Minibinder designs against an archaeal methyltransferase domain-containing protein

The target was a methyltransferase domain-containing protein from Archaea.

Target sequence: MEMNPLEQYPHHKEILTNLFERVDTEKEYTILDAGSGKTSLYFLTTHFPHSVISAIVYPGDTRKIESIRRHVHASNFSLRELDIQELEPERSFDIVLAHLLLGEAAKFGGNTFENVLHALFKIRTRYLVIVDVLDDPEVKYGMLLRSIAETGTAEHVVSVEKYVGFLILKER

Starting binder: MKKIKSSKEISEMISSLIDLLENPNDDDFLEFIKEFGFSVDDIAKALSIYFDVKKQSDGDDEEFREKAEKKLQEFFDEQ

Predicted starting complex, target first:
């Protein structure tokens, strides 16, 4: 018997649950899972059964795609290979989740972290939810905090173990 | 130093934290956390306070600063 992704990663379950406790899960939203993986997508599909979820995975990341298909069996999502920097600018969402995306972007080197951060904050959305590792020196939290302050506010900031999460209300 | 902090030492730490948050330098944020021994939970709570006060202050920098320092002092005094 195989544990579901939230049972396998209880700290991620806890921080995502805490971040979204202020969001009415019975409403129908359009949700973007930016830099999707089995844990974030399993959470979104089970926590928001009435919502439509667009999941994007970096092009060519076949291991993530296979992991999602093995563990996420819901019918309320679509999966697309897309670099978030290339997301159609006319697309808008009610909620955007970036779970461990900035940390992964930072590992690419160069300006990838900054470009992904900029792309995230350009997305037309009411809520932007970001989860990452606080003491990761590659994650530039100064840039993140400045981006939050310039475009909205963090309505909820939580931590579980080494993870920090922001529920950002965009004022745009 | 880190084991025992007077209210003045806490006030100076808070002033430094607010300065960093208003003008963050990527290299300085993590060093600040390490230097002052903040737990992840302490930082998350401090950030929550900062953003709450910033939202409430409607762009008045002096009102924001006074209120943020007061609320952060109350928080860190409980630590």
């Amino acid at each position: 018997m195989e544990m579901n992704p939230l049972e396998q990663y209880p700290h991620h379950k806890e921080i995502l649950t805490n971040l979204f406790e202020r969001v009415d899960t019975e409403k129908e939203y359009t949700i973007l899972d930016a830099g999707s993986g089995k844990t974030s997508l399993y959470f979104l599909t089970t926590h928001f059964p009435h919502s439509v979820i667009s999941a994007i995975v970096y092009p060519g990341d076949t291991r993530k795609i296979e992991s999602i298909r093995r563990h996420v069996h819901a019918s309320n999502f679509s999966l697309r290979e897309l670099d978030i920097q290339e997301l159609e600018p006319e697309r808008s969402f009610d909620i955007v989740l970036a779970h461990l995306l900035l940390g992964e972007a930072a590992k690419f080197g160069g300006n990838t972290f900054e470009n992904v951060l900029h792309a995230l904050f350009k997305i037309r959305t009411r809520y932007l939810v970001i989860v990452d590792v606080l003491d990761d020196p590659e994650v530039k939290y100064g840039m993140l905090l400045r981006s939050i302050a310039e475009t909205g506010t963090a309505e909820h900031v939580v931590s579980v173990e080494k993870y920090v999460g922001f529920l950002i209300l965009k004022e745009r | 130093m880190k084991k025992i902090k007077s209210s003045k030492e806490i006030s100076e730490m808070i002033s430094s934290l607010i300065d960093l948050l208003e003008n963050p330098n990527d290299d300085d944020f993590l060093e600040f956390i390490k230097e002052f021994g903040f737990s992840v939970d302490d930082i998350a709570k401090a950030l929550s306070i900062y953003f709450d006060v910033k939202k409430q202050s409607d762009g008045d920098d002096e009102e924001f600063r006074e209120k943020a320092e007061k609320k952060l002092q109350e928080f860190f005094d409980e630590q």

All structures and binding outcomes here were predicted from modelled interfaces, and none was measured.

The first design made the changes P24G, V40N and F51I to the starting binder and was predicted to strengthen binding greatly. On the binder's third helix, Phe51 had rested against target Leu145, Ile148 and Ala154. In a shifted pose, Ile51 kept these partners and added Ala149 and Phe166, suggesting that a compact, branched side chain fitted this hydrophobic patch better. Binder Asn40 stayed against target Leu134, as valine had, and added a hydrogen bond to the Glu161 backbone. Replacing the binder's loop proline cost its packing on target Gly142 and Arg146 and its backbone hydrogen bond to Arg146, but binder Tyr50, Lys54 and Lys55 gained contacts with target Leu145, Arg146 and Ala149, respectively. No change could be credited alone, and all three went forward in the new incumbent.

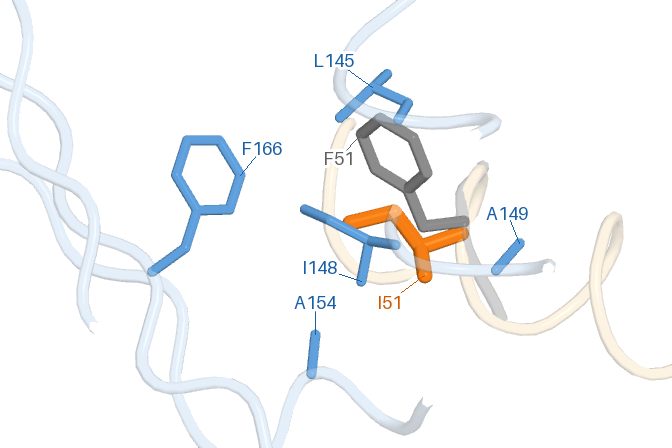
F51I among target Leu145, Ile148, Ala149, Ala154 and Phe166, with the old side chain gray, the new one orange and the target residues blue. In every panel, a dashed line is a polar contact in that particular model; the text follows the consensus of the predictions, so the two can differ.

With D41F and K55R, computed binding went down sharply from the incumbent's level. Binder Asp41 had only grazed target Ser159, whereas Lys55, further along the third helix, had lain against target Ala149 and Gly152, hydrogen-bonded to the Gly152 backbone and formed a salt bridge with Glu171. The variant could not be placed reliably. Arginine's broader head may have fitted poorly despite keeping the charge, or Phe41 may have been at fault.

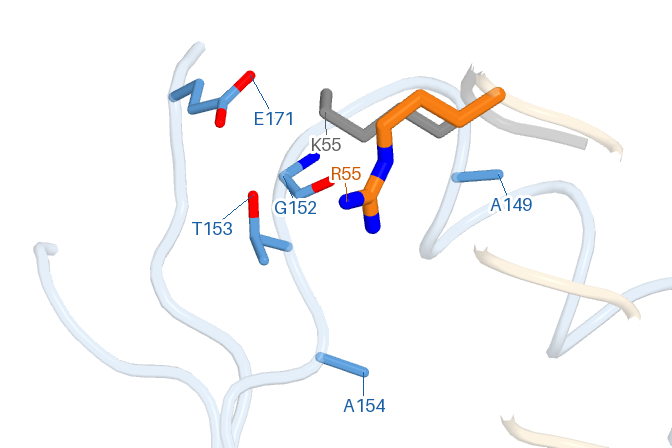
K55R near target Ala149, Gly152 and Glu171.

A design carrying L30H and N40L was much less likely to bind, by the model. In the binder's second helix, His30 retained leucine's contact with target Asp135, added a hydrogen bond to its backbone and reached Pro137. Binder Leu40 lay against target Leu134 and Lys162, but its nonpolar side chain could not keep the hydrogen bond to Glu161, and binder Ala44 left target Val158. These losses may have outweighed the gains.

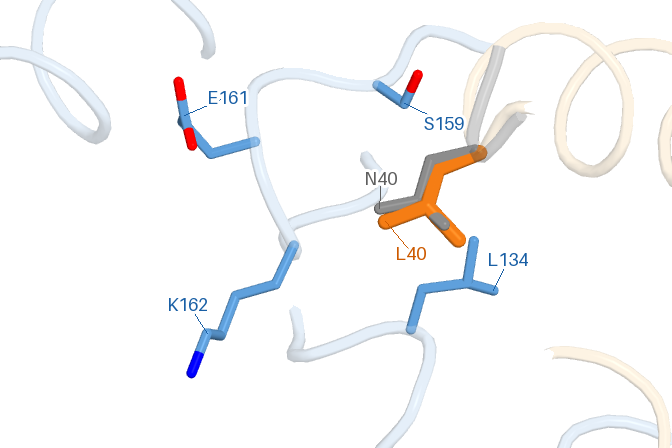
N40L beside target Leu134, Ser159, Glu161 and Lys162.

L21F and D41G together were predicted to be very damaging. Leu21, in the binder's first helix, had nestled against target Tyr141, Gly142 and Leu145. Of these, Phe21 kept only Leu145, while gaining packing and a backbone hydrogen bond with Arg146. Binder Gly41 made a backbone hydrogen bond to target Ser159. The new bonds apparently did not offset the lost packing, or glycine may have loosened the third helix.

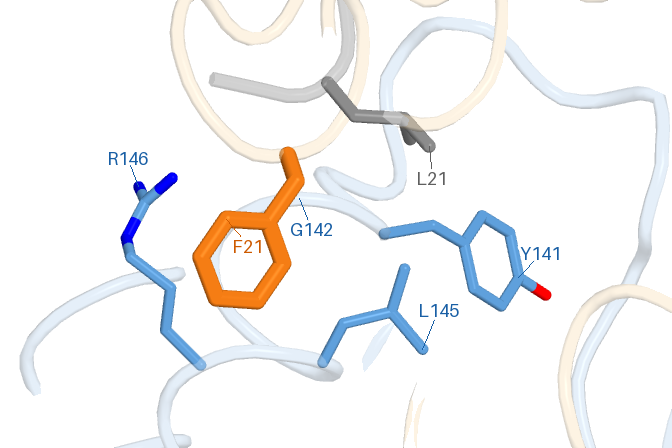
L21F with target Tyr141, Gly142, Leu145 and Arg146.

The next design paired D27T with L30G, and computed binding went up. In the binder's loop, Asp27 had brushed target Pro137, while Thr27 had no lasting contact. Binder Gly30 gave up leucine's packing on target Asp135 and only skimmed Leu134 and Asp135. The contacts did not explain the gain, although removing a side chain and a negative charge may have eased the approach to this acidic target loop. Both changes joined the incumbent.

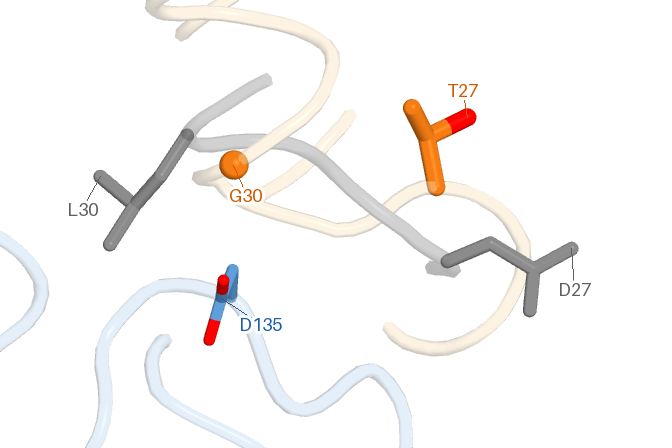
L30G and D27T with target Asp135.

D26K, D42E and I43T were predicted to be advantageous as a set. Binder Asp26 had lacked a steady partner, but Lys26 reached from the loop to form a salt bridge with target Glu138, a plausible benefit of reversing the charge. In the third helix, position 42 stayed out of contact and Thr43 kept isoleucine's packing on target Leu134. Elsewhere, binder Gly30 gained a backbone-to-backbone hydrogen bond with target Leu134, binder Leu47 met target Phe166, and binder Asn40 lost its bond to target Glu161. This design became the incumbent, with the contributions of its changes unseparated.

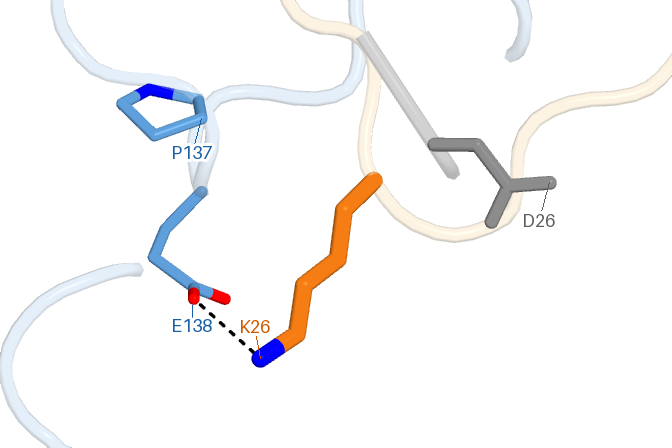
D26K next to target Pro137 and Glu138.

The combination of N25Q, L47Y and K55Y was predicted to weaken binding severely. Binder Asn25 had made only glancing contact with target Lys140, but Leu47 had sat against target Leu145 and Phe166, and Lys55 had paired with target Glu171. No dependable pose emerged. Tyrosine may have been too large and polar at position 47, and at 55 it removed the charge needed for the salt bridge.

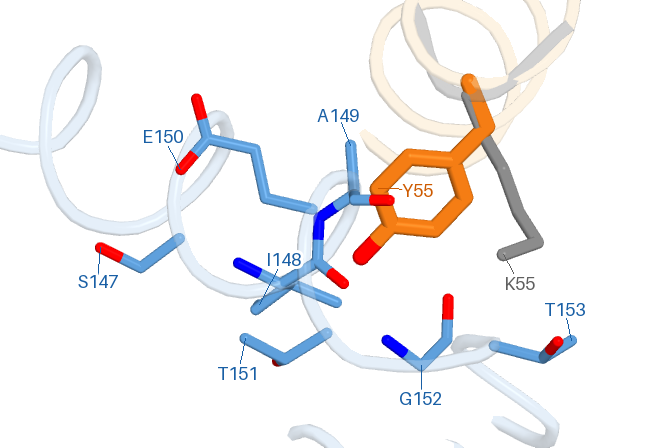
K55Y beside the target stretch from Ser147 to Thr153.

S48T, D58G and D77N were predicted to be tolerated, leaving binding about level and the incumbent in place. Binder Ser48, in the third helix, had rested on target Val157, which Thr48 touched only lightly. Position 58 in a binder loop and position 77 in the fourth helix had no stable target contact before or after, consistent with the flat result.

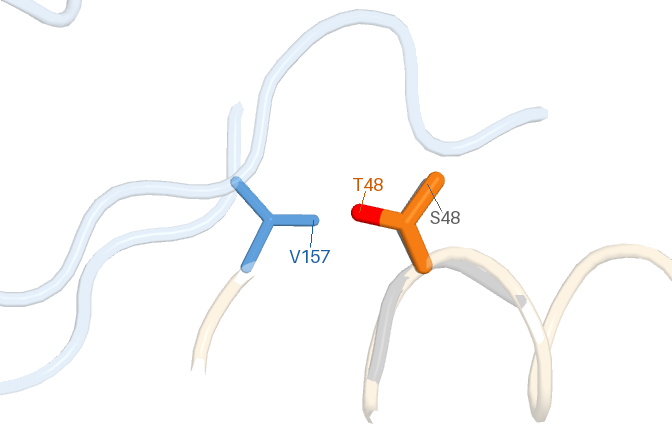
S48T next to target Val157.

Introducing N25E and I51Y made the design far less likely to bind, by the model. Binder Ile51 had occupied the hydrophobic patch around target Leu145, Ile148 and Phe166, while Asn25 had been peripheral. The variant's placement was too uncertain to give contacts. A bulky ring with a hydroxyl probably suited the patch poorly, though the added negative charge at 25 could also have mattered.

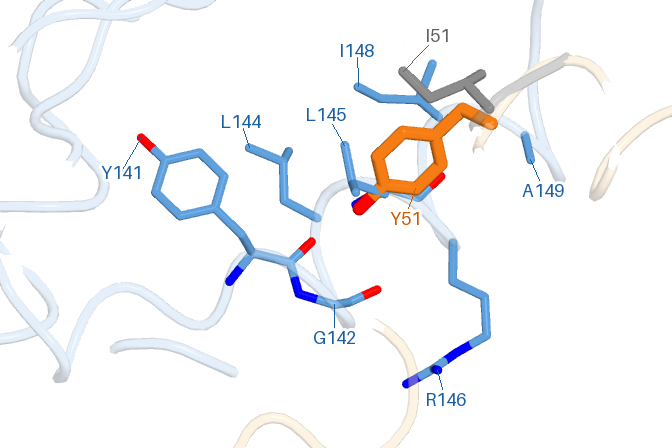
I51Y with target Tyr141, Leu145, Ile148 and Ala149.

For F29L, S48D and I51L, computed binding fell steeply. The pose moved, and binder Leu51 held target Leu145, Ile148 and Phe166 but lost Ala149 and Ala154. In the binder's second helix, Leu29 kept target Tyr141 without reaching Leu134 as phenylalanine had. Binder Asp48 put a charge against nonpolar target Val157. Binder Leu21 also left target Tyr141, and the hydrogen bonds from binder Gly30 and Asn40 to target Leu134 and Ser159 disappeared. Side-chain shape seemed to matter as well as hydrophobicity, although the aspartate confounded that reading.

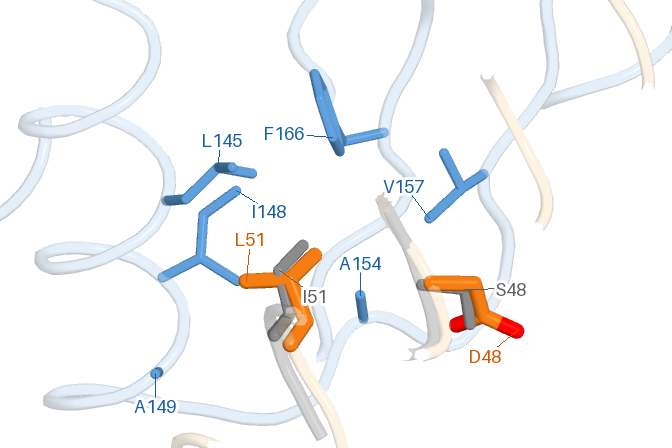
I51L and S48D among target Leu145, Ile148, Ala149, Ala154, Val157 and Phe166.

K34S with D58G left computed binding essentially unchanged. Neither binder position, in the second helix and a loop respectively, engaged the target steadily with either side chain, and the changes were not kept.

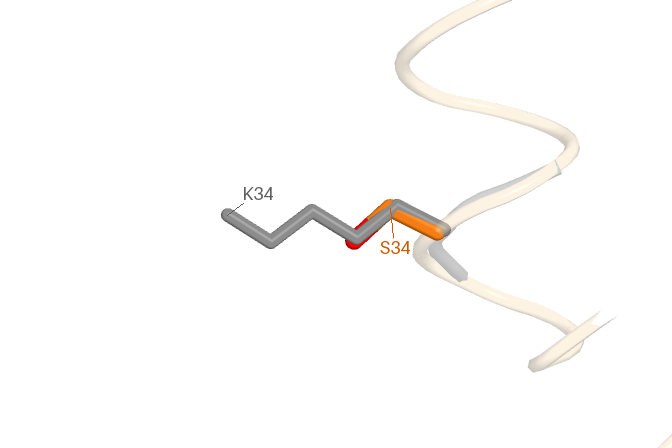
K34S on the binder, with no target residue close enough to be drawn.

The pairing of A44N and I51R was predicted to be highly damaging. Small binder Ala44 had fitted against Val157 and Val158 on a target strand, and Ile51 had filled the neighbouring hydrophobic patch. The model found no convincing arrangement for the variant. Both changes brought larger, polar groups to nonpolar surfaces, so either could have been responsible.

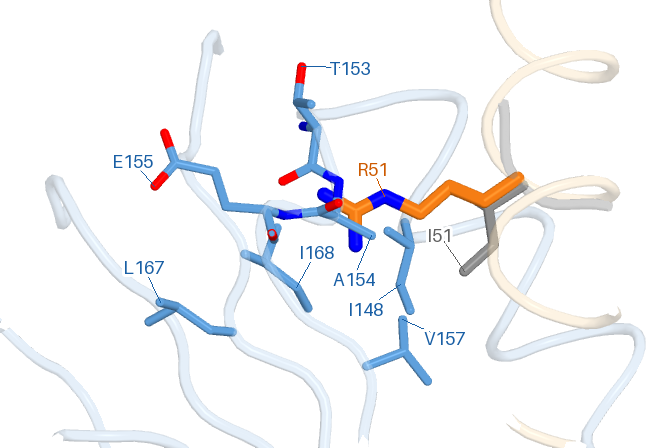
I51R near target Ile148, Ala154, Glu155 and Val157.

A design with F29L, N40L and I51K was predicted to bind far more weakly. In the incumbent, Phe29 had spanned target Leu134 and Tyr141, and Asn40 had lain against target Ser159 and Val160, hydrogen-bonding to the serine. The new contacts could not be trusted, but leucine at 40 had no way to make that side-chain bond, and lysine at 51 presumably disfavored the hydrophobic patch.

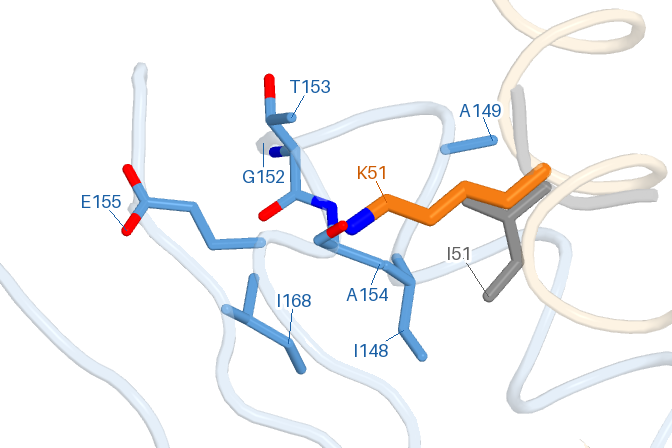
I51K with target Ile148, Ala149, Ala154 and Glu155.

When S48F, Y50F and K54R were combined, computed binding dropped a long way. Binder Lys54 had leaned on target Arg146 and Ala149. Arg54 kept Ala149 but set its positive charge close to Arg146, a possible source of repulsion. Binder Phe50 retained target Leu145, and Phe48 reached target Ala154 as well as Val157. Gains elsewhere, including a salt bridge from binder Glu22 to target Arg146, came with binder Leu21 and Ile33 losing target Tyr141 and Leu134, respectively.

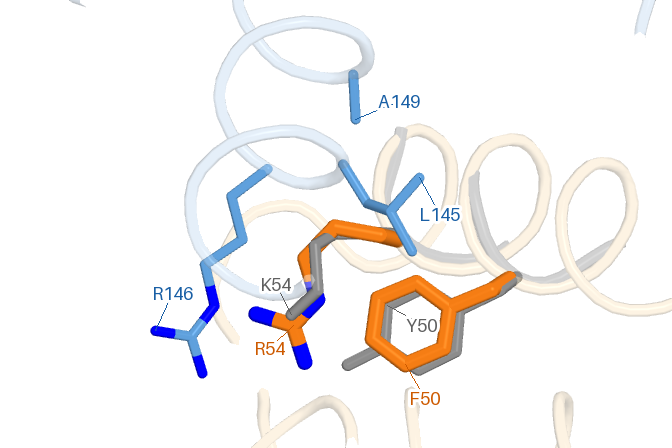
K54R and Y50F beside target Leu145, Arg146 and Ala149.

N25D and K54I were predicted to weaken binding. Binder position 25 lost its faint contact with target Lys140, while Ile54 kept target Arg146 and Ala149 and added Leu145. Neighbouring Lys55 stopped packing against target Gly152 and gained a hydrogen bond to the Ala149 backbone. The contacts gave no clear cause, though that rearrangement or the extra acidic residue in the binder's loop may have contributed.

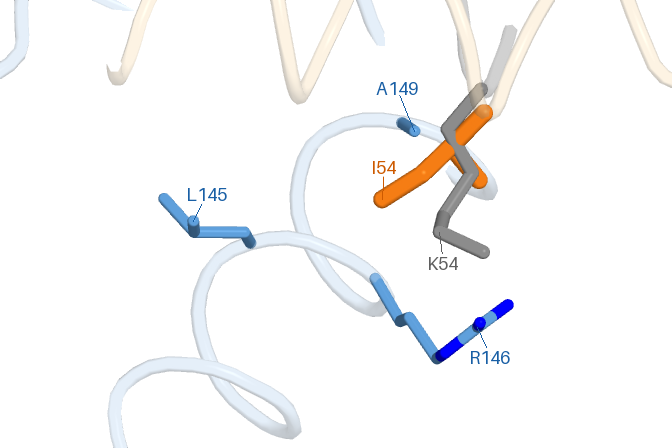
K54I with target Leu145, Arg146 and Ala149.

The charge reversals E12R and E31K were predicted to be tolerated, with no appreciable gain, and were not adopted. These positions in the binder's first and second helices had no persistent target contact in either form. Binder Ile33 lost its packing on target Leu134 at no evident cost.

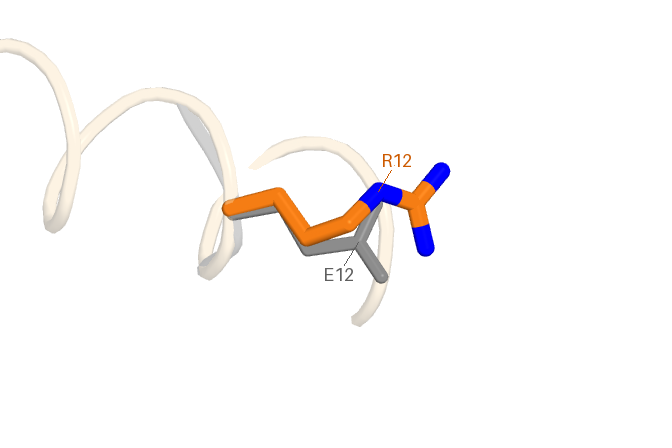
E12R on the binder, with no target residue near enough to appear.

The best design overall was the sixth, which carried P24G, D26K, D27T, L30G, V40N, D42E, I43T and F51I. It had a confidently modelled interface and was predicted to be far more likely to bind than the starting binder.

Final binder: MKKIKSSKEISEMISSLIDLLENGNKTDFGEFIKEFGFSNDETAKALSIYIDVKKQSDGDDEEFREKAEKKLQEFFDEQ

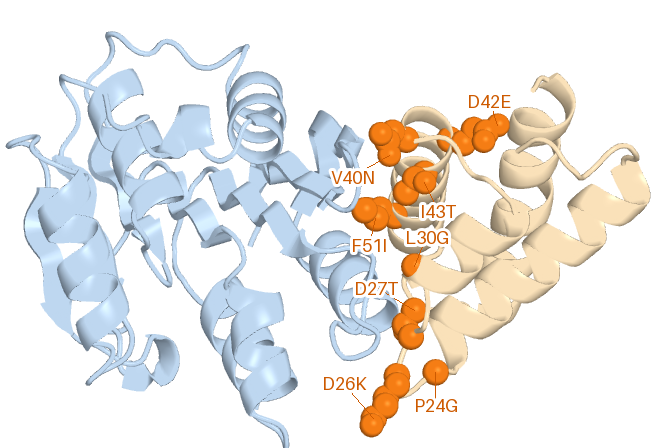
The final complex, with the target pale blue, the binder pale orange and the side chains that differ from the start as orange spheres.

The predictions favored a binder whose third helix covered the target's hydrophobic patch around Leu145, Ile148 and Phe166, with binder Ile51 at the center and Leu47 and Tyr50 alongside. Designs with phenylalanine, tyrosine, leucine, arginine or lysine at 51 all fared much worse, though always with other changes present. Along the same helix, the preferred design had small residues at 44 and 48 against target Val157, a hydrogen-bonding asparagine at 40 by target Ser159, and lysines at 54 and 55, the latter paired with target Glu171.

Elsewhere, the predictions favored hydrophobic binder Leu21 and Phe29 against target Tyr141, glycine at 30 with its backbone bonded to target Leu134, and a positive residue at 26 facing target Glu138. Binder positions 12, 31, 34, 58 and 77 tolerated the changes tried. With the caution that no change was tested alone, the predictions argued against rings or charges at binder position 51, added bulk at 21, 44 and 47, a large or acidic residue at 48, leucine at 29 or 40, and replacing Lys54 or Lys55, even with arginine.